The target is a glutaredoxin domain-containing protein from Bacillota, possibly just one domain of it.

Target sequence: MKLIMYGTEICPDCVKAKEALMNSKDIELDYRNITDNTATLKEFLSYRDHDELFTQVKEDGRIGIPFFILEDGTKTLEISDFILLDTIEDDNTKNSCSIDGKGHC

Starting minibinder, 77 residues: SSDDDDDEEERFARDLLRAVLRLANQIKDDDKDDFEIVMRFLRLLFKEYDIEEILAKDDELLKMFIEAIRKYNRIMG

Here is the predicted structure of the unmutated complex.
């Protein structure tokens, strides 16, 4: 399954999600770093500006990363929507960015 | 009550601000659309984080910010 992920290495939750997806056998990850170049930042901000998925993000004062686009075009902010949580490393010892108490940035 | 989250949020915002300002200062002068995109993201950071306080505490970031604003005015003015 091809999957697009927008994020940045500055966000610990993005690092965690990227590692989990790169270790998944069935996922072909297209990782896009929004702080690496302006083209990627522009793509992310266009989704953030126009997609209703980000309404709650804006109300909560979050950036909205990590952001995922599945092969069928489904958009989500939650890795658990398409991957089993037990394939993600132990959450008790790896929580680092905890702005909303769920580890989202 | 957990005020420790403020330090982590400030560090995240500071690191993100530094990365965005580096991106702004690397953009070529003829890439006006790219400057607008970076400045939009910078405005988002000003809305969501206390960037003014971060800049007041960090002279290097303040210099990078001033350079980015001067470059923006030169390119967009």
């Amino acid at each position: 399954m091809k999957l697009i992920m927008y994020g940045t290495e500055i966000c610990p939750d993005c690092v965690k999600a990227k590692e989990a997806l790169m270790n998944s056998k069935d996922i072909e990850l297209d990782y896009r770093n929004i702080t690496d170049n302006t083209a990627t930042l522009k793509e992310f901000l266009s989704y953030r500006d126009h997609d209703e998925l980000f309404t709650q993000v804006k109300e909560d004062g979050r950036i909205g990363i990590p952001f995922f686009i599945l092969e069928d075009g489904t958009k989500t902010l939650e890795i658990s929507d398409f991957i089993l949580l037990d394939t993600i490393e132990d959450d008790n010892t790896k929580n680092s960015c905890s702005i909303d108490g769920k580890g989202h940035c | 009550s957990s005020d420790d989250d403020d330090d982590e949020e400030e560090r995240f915002a500071r690191d993100l601000l530094r990365a965005v300002l580096r991106l702004a200062n690397q953009i070529k002068d003829d890439d006006k659309d790219d400057f607008e995109i970076v400045m939009r993201f910078l405005r988002l950071l000003f809305k969501e984080y206390d960037i003014e306080e971060i800049l007041a505490k960090d002279d290097e970031l303040l210099k990078m910010f001033i350079e980015a604003i001067r470059k923006y005015n030169r390119i967009m003015g």

The site combines target loops bearing Ile10, Cys11, Thr35 and Ile63 with a helical face running from Thr38 to Asp49. All structures and binding outcomes here are computed, not measured.

## Round 1

Binder Leu16, in the first helix, rests against target Ile10. Does predicted binding get worse or better with Leu16Met?

Result: Better, most likely. Met16 keeps that contact and adds target Thr35, perhaps because its flexible chain reaches farther. This becomes the running best.

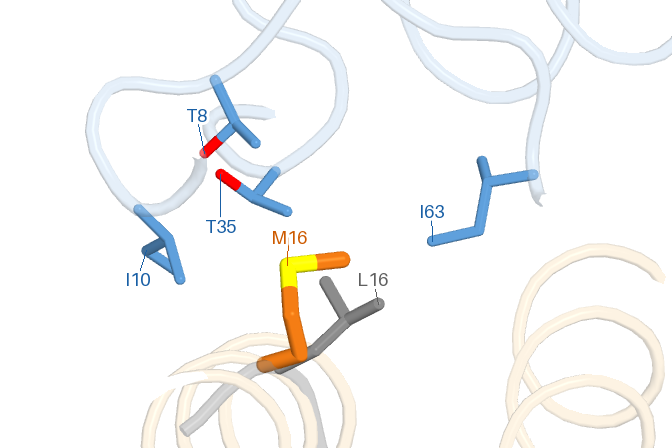
Leu16Met near target Ile10 and Thr35, with the old side chain gray, the new orange and target residues blue. In every panel, a dashed line is a polar contact in that particular model; some don't hold up in repeat predictions, and the text doesn't count them.

## Round 2

Binder Phe12 touches target Ile10, Cys11, Ile63 and Cys105. In the binder's second helix, Ile37 meets target Leu41 and Lys42, and Glu48 meets target Gly61. Is binding worse or better with Phe12Leu, Ile37Val and Glu48Ala?

Result: Neither; predicted binding is about unchanged, so the running best stays. Leu12 retains target Ile10 and Cys105, Val37 keeps both partners, and Ala48 grazes target Gly61. Smaller hydrophobic residues apparently suffice.

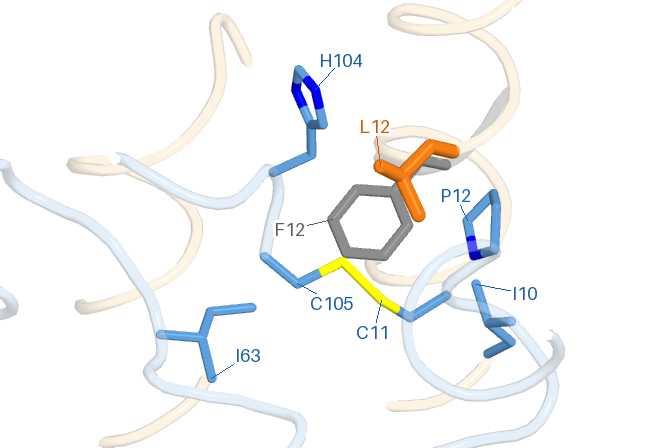
Phe12Leu near target Ile10, Cys11, Ile63 and Cys105.

## Round 3

Binder Phe12 sits against the target's Ile10 patch, loop residue Ile27 against target Thr38, and Glu48 against target Gly61. What word describes the predicted effect of Phe12Ser, Ile27Asp and Glu48Tyr?

Result: Decline. Ser12 makes little contact and Asp27 none that lasts, although Tyr48 hydrogen-bonds to target Arg48. Lost hydrophobic packing may be responsible, but no mutation is isolated.

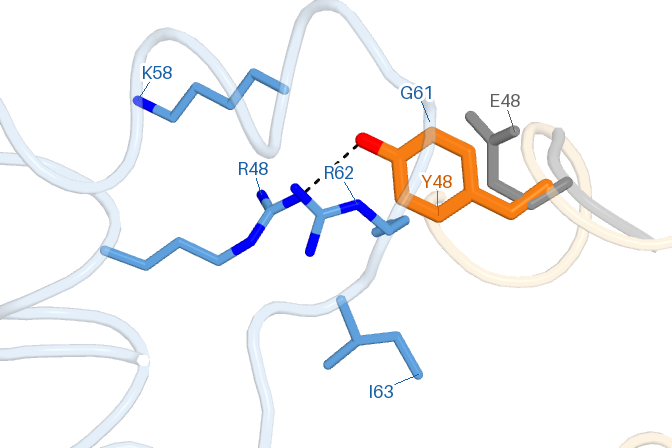
Glu48Tyr near target Arg48, Gly61 and Arg62.

## Round 4

Would Phe12Tyr, adding a hydroxyl to the ring that touches target Ile10, Cys11, Ile63 and Cys105, disrupt binding?

Result: Yes, predicted binding weakens. Tyr12 gains target Pro12 but loses Ile63 and Cys105, suggesting that a polar tip suits this nonpolar patch poorly.

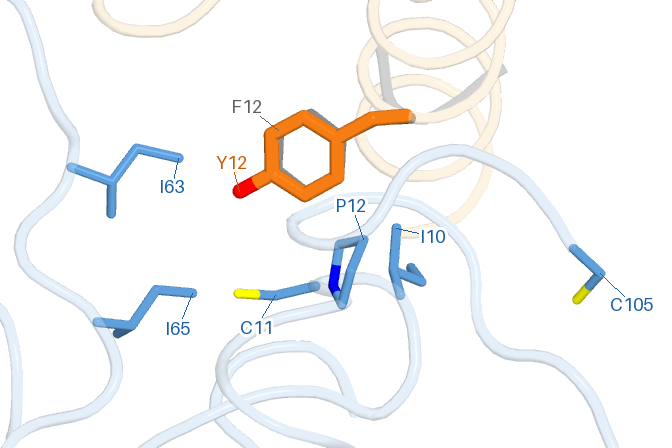
Phe12Tyr near target Ile10, Pro12 and Ile63.

## Round 5

Binder Phe12 covers that patch, Ala19 touches target Thr35, and binder Leu45 grazes target Ile63. Does predicted binding get worse or better with Phe12Trp, Ala19Tyr and Leu45Ile?

Result: Far worse, most likely. No reliable bound arrangement emerges. Crowding by two larger side chains is possible, but there are no contacts to confirm it.

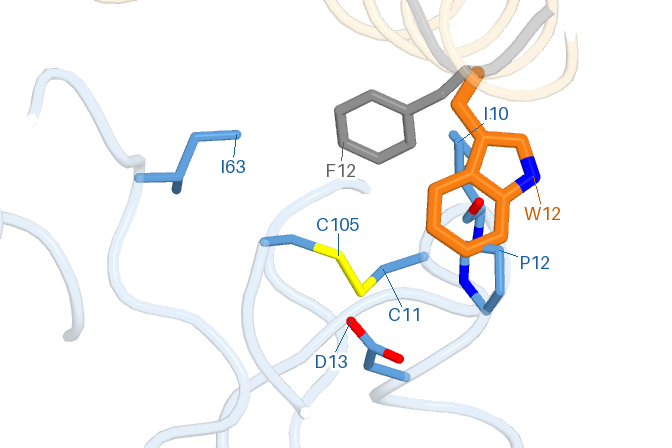
Phe12Trp, overlaid on the running best's pose, near target Ile10, Cys11 and Ile63.

## Round 6

Binder Glu48 lies against target Gly61. Is binding worse or better with Glu48Thr?

Result: Neither, by prediction. Thr48 only brushes target Gly61, suggesting that this contact contributes little.

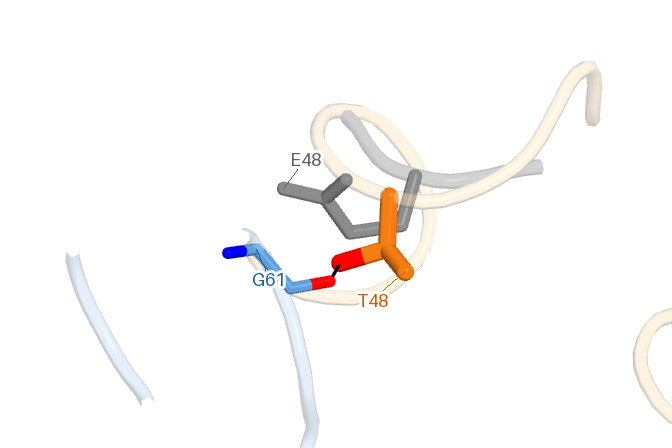
Glu48Thr near target Gly61.

## Round 7

Binder Leu23 contacts target Thr35 and Asn37. What is the predicted consequence of Leu23Arg?

Result: None. Arg23 hydrogen-bonds to the backbone of target Asp36, while binder Ile27, Asp34 and Val38 lose interactions with target Thr38. The changes may cancel.

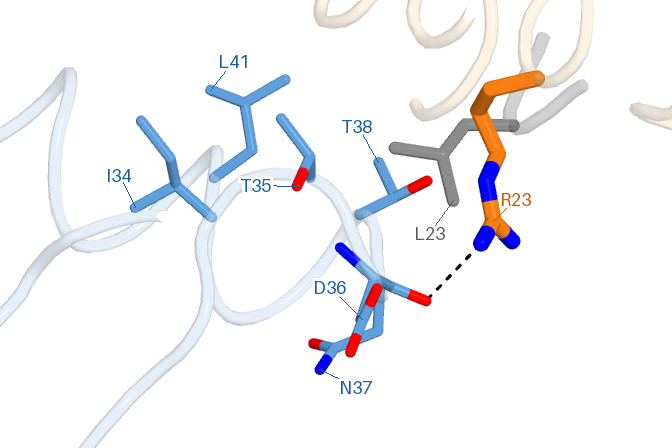
Leu23Arg near target Asp36, Asn37 and Thr38.

## Round 8

Binder Ile27 touches target Thr38, Glu48 touches target Gly61, and binder Lys47 has no stable partner. Would Ile27Val, Lys47Arg and Glu48Arg disrupt binding?

Result: No, they enhance predicted binding, and all three join the running best. Binder Arg48 hydrogen-bonds to the backbone of target Asp60, Val27 skims target Thr38, and Arg47 remains unengaged. Arginine's long reach to a backbone oxygen plausibly helps, though the credit cannot be divided.

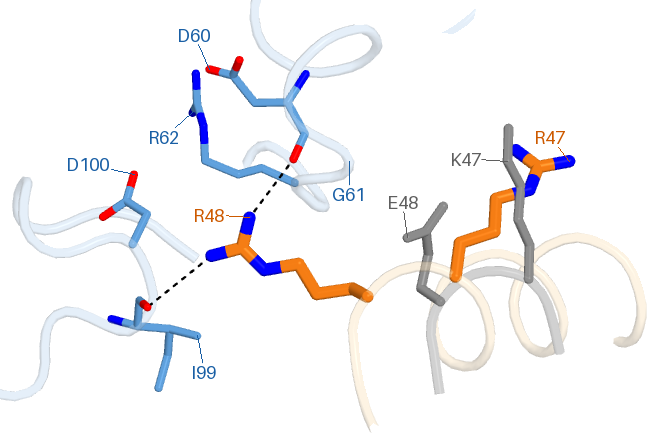
Glu48Arg and Lys47Arg near target Asp60, Gly61 and Asp100.

## Round 9

Binder Asp33, in the second helix, makes no lasting target contact. Does predicted binding get worse or better with Asp33Ser?

Result: Most likely neither. Ser33 just reaches target Lys42, probably too lightly to matter.

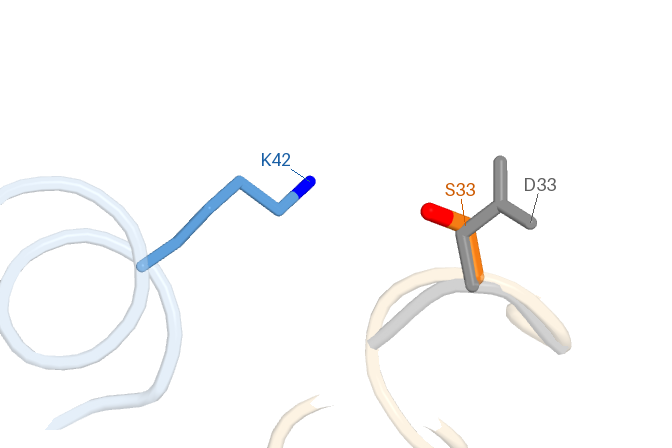
Asp33Ser near target Lys42.

## Round 10

Binder Ile37 meets target Leu41 and Lys42, while binder Asp33 and Leu42 lack stable target contacts. Is binding worse or better with Asp33Ser, Ile37Ala and Leu42Ile?

Result: Neither; modelled binding holds level. Ser33 hydrogen-bonds to target Lys42, Ala37 loses target Leu41, and Ile42 stays unengaged. Binder Arg22 also loses its hydrogen bond to target Thr35, so gains and losses may balance.

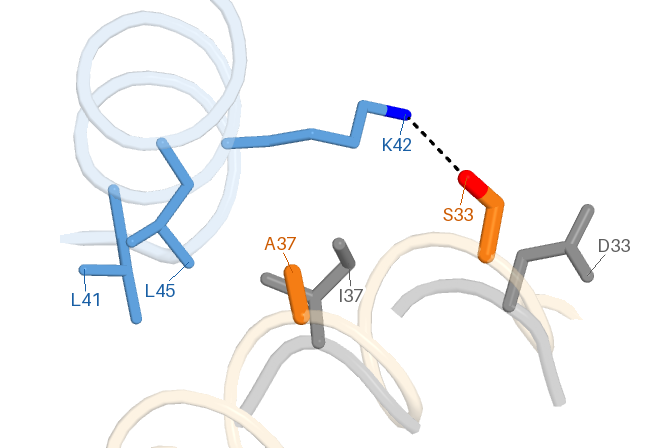
Ile37Ala and Asp33Ser near target Leu41 and Lys42.

## Round 11

Binder Leu44 leans on target Arg48. What word sums up the predicted effect of Leu44Ile?

Result: None. Ile44 keeps that contact and adds target Ile63. The two similarly sized hydrophobic residues seem interchangeable here.

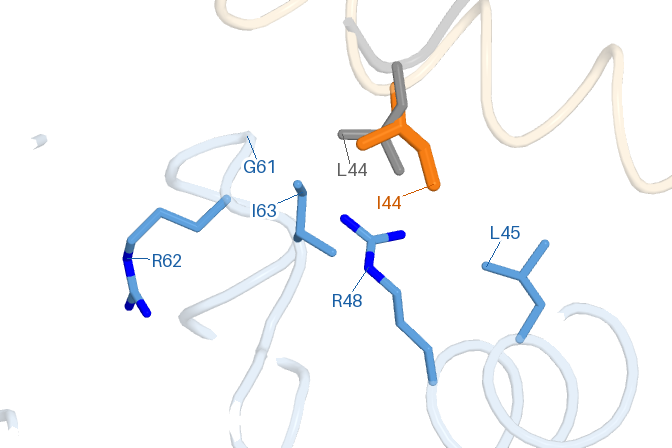
Leu44Ile near target Arg48 and Ile63.

## Round 12

Binder Glu9, in the first helix, has no regular target partner. Would Glu9Tyr disrupt binding?

Result: No, predicted binding looks undisturbed. Tyr9 settles against target Ile99, perhaps too peripherally to help.

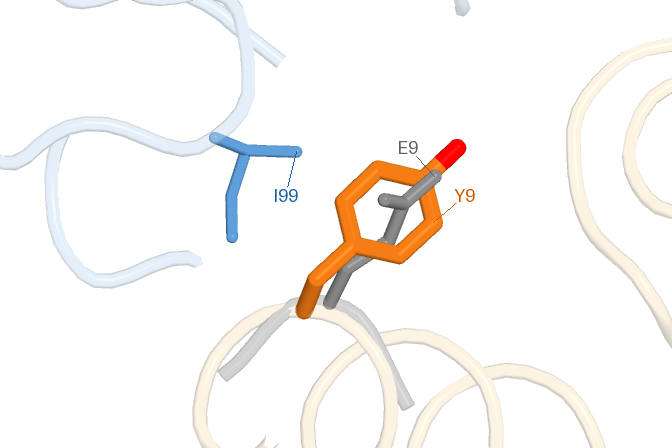
Glu9Tyr near target Ile99.

## Round 13

Binder Asp15 touches target Ile10, Arg22 hydrogen-bonds to target Thr35's backbone, and Phe41 nestles among target Leu41, Leu45 and Ile63. Does predicted binding get worse or better with Asp15Ser, Arg22Ile and Phe41Tyr?

Result: Far worse, most likely. Ser15 keeps its contact, but Ile22 loses the hydrogen bond and Tyr41 retains only target Leu41. Both the missing bond and a hydroxyl in hydrophobic surroundings could contribute.

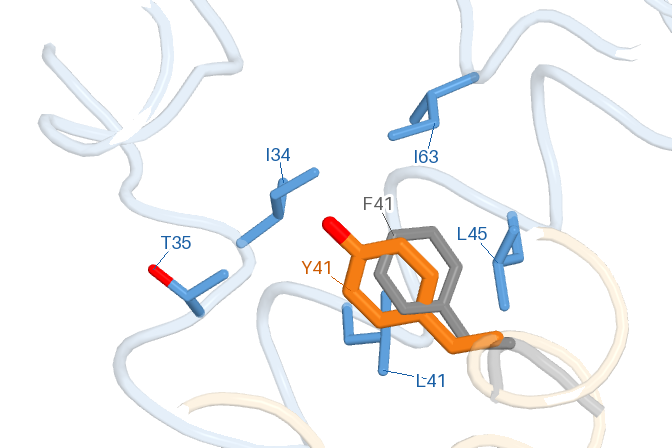
Phe41Tyr near target Leu41, Leu45 and Ile63.

## Round 14

Binder Asp15 rests on target Ile10. Is binding worse or better with Asp15Leu?

Result: Neither; the prediction is about the same. Leu15 also touches target Ile10, so this contact apparently needs no charge.

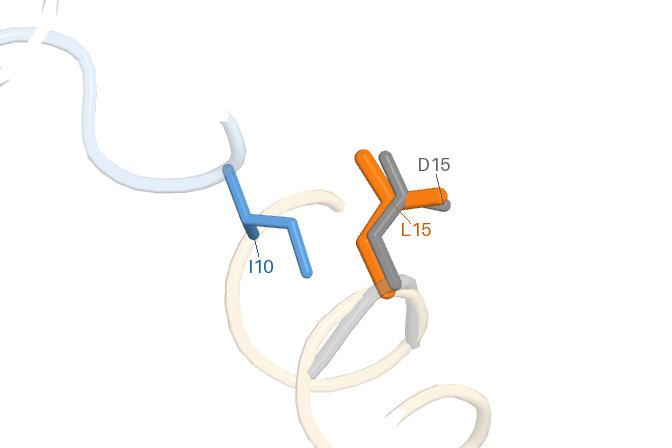
Asp15Leu near target Ile10.

## Round 15

Binder Ile37 contacts target Leu41 and Lys42. What is the expected consequence of Ile37Ala alone?

Result: None. Ala37 keeps only target Lys42, and binder Arg22 loses its hydrogen bond. Binder Val38 and Phe41 pick up target Leu41 and Ile34 respectively, possibly compensating.

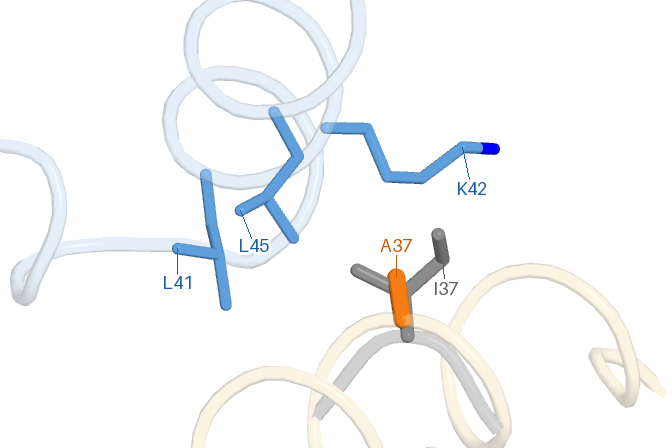
Ile37Ala near target Leu41, Lys42 and Leu45.

## Round 16

Binder Asp3 and Glu8 in the first helix, and Lys28 in the loop, make no persistent target contacts. Would Asp3Phe, Glu8Pro and Lys28Pro disrupt binding?

Result: No, modelled binding looks undisturbed. The replacements also stay off the target, which may explain why even helix-breaking proline is tolerated.

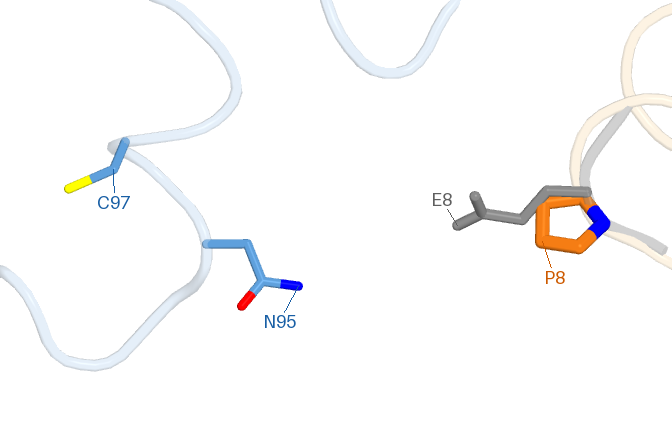
Glu8Pro with target Asn95 and Cys97.

## Round 17

Binder Asp15 meets target Ile10, Ile37 meets target Leu41 and Lys42, and the binder's terminal Gly77 is unengaged. Does predicted binding get worse or better with Asp15Leu, Ile37Ala and Gly77Gln?

Result: Most likely neither. Leu15 keeps target Ile10, Ala37 keeps target Lys42, and Gln77 finds no partner, consistent with the first two mutations' separate results.

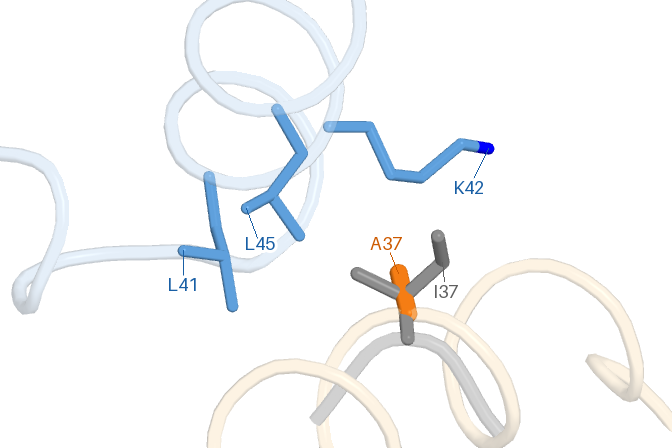
Ile37Ala beside target Leu41 and Lys42.

## Round 18

Binder Phe12 now touches target Ile99 as well as Ile10, Cys11, Ile63 and Cys105. Would Phe12Tyr disrupt binding in this setting?

Result: Yes, predicted binding weakens again. Tyr12 contacts only target Pro12, supporting the inference that its hydroxyl displaces the ring.

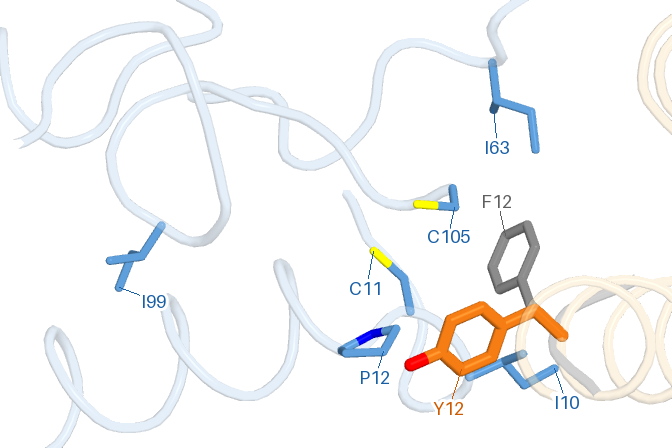
Phe12Tyr near target Pro12, Ile63 and Ile99.

## The overall best

The round 8 design, carrying Leu16Met, Ile27Val, Lys47Arg and Glu48Arg, is predicted to bind far better than the start.

Final sequence: SSDDDDDEEERFARDMLRAVLRLANQVKDDDKDDFEIVMRFLRLLFRRYDIEEILAKDDELLKMFIEAIRKYNRIMG

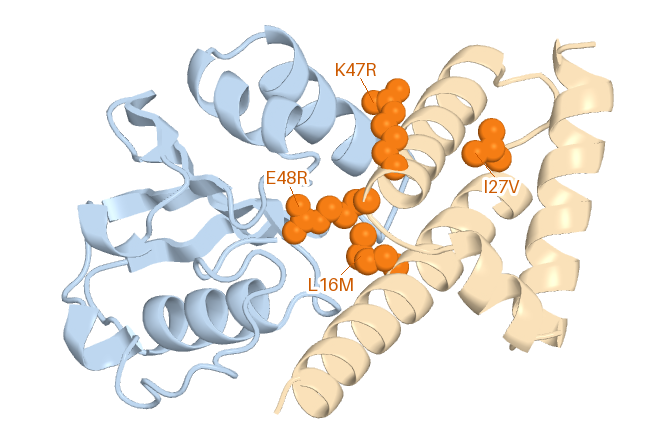
The final complex, with the target pale blue, the binder pale orange and mutated side chains as orange spheres.

## What this target wants

The predictions favor nonpolar anchors: binder Phe12 against target Ile10, Cys11, Ile63, Ile99 and Cys105, and binder Phe41 against target Leu41, Leu45 and Ile63. They prefer methionine to leucine at binder position 16, spanning target Ile10 and Thr35.

Polar contacts surround these anchors. Binder Asp34 engages target Thr38 and Lys42, binder Arg40 forms a salt bridge with target Asp49, and binder Arg22 and Arg48 hydrogen-bond to the target backbone, though the gain with Arg48 appears only in combination. Binder positions 9, 15, 23, 33, 37 and 44 tolerate substitutions, and extra contacts there bring no clear benefit.

The predictions argue against tyrosine at binder position 12, where leucine appears tolerable. Serine or tryptophan there, aspartate at 27, isoleucine at 22 and tyrosine at 19 or 41 also warrant caution, although each is tested only alongside other mutations.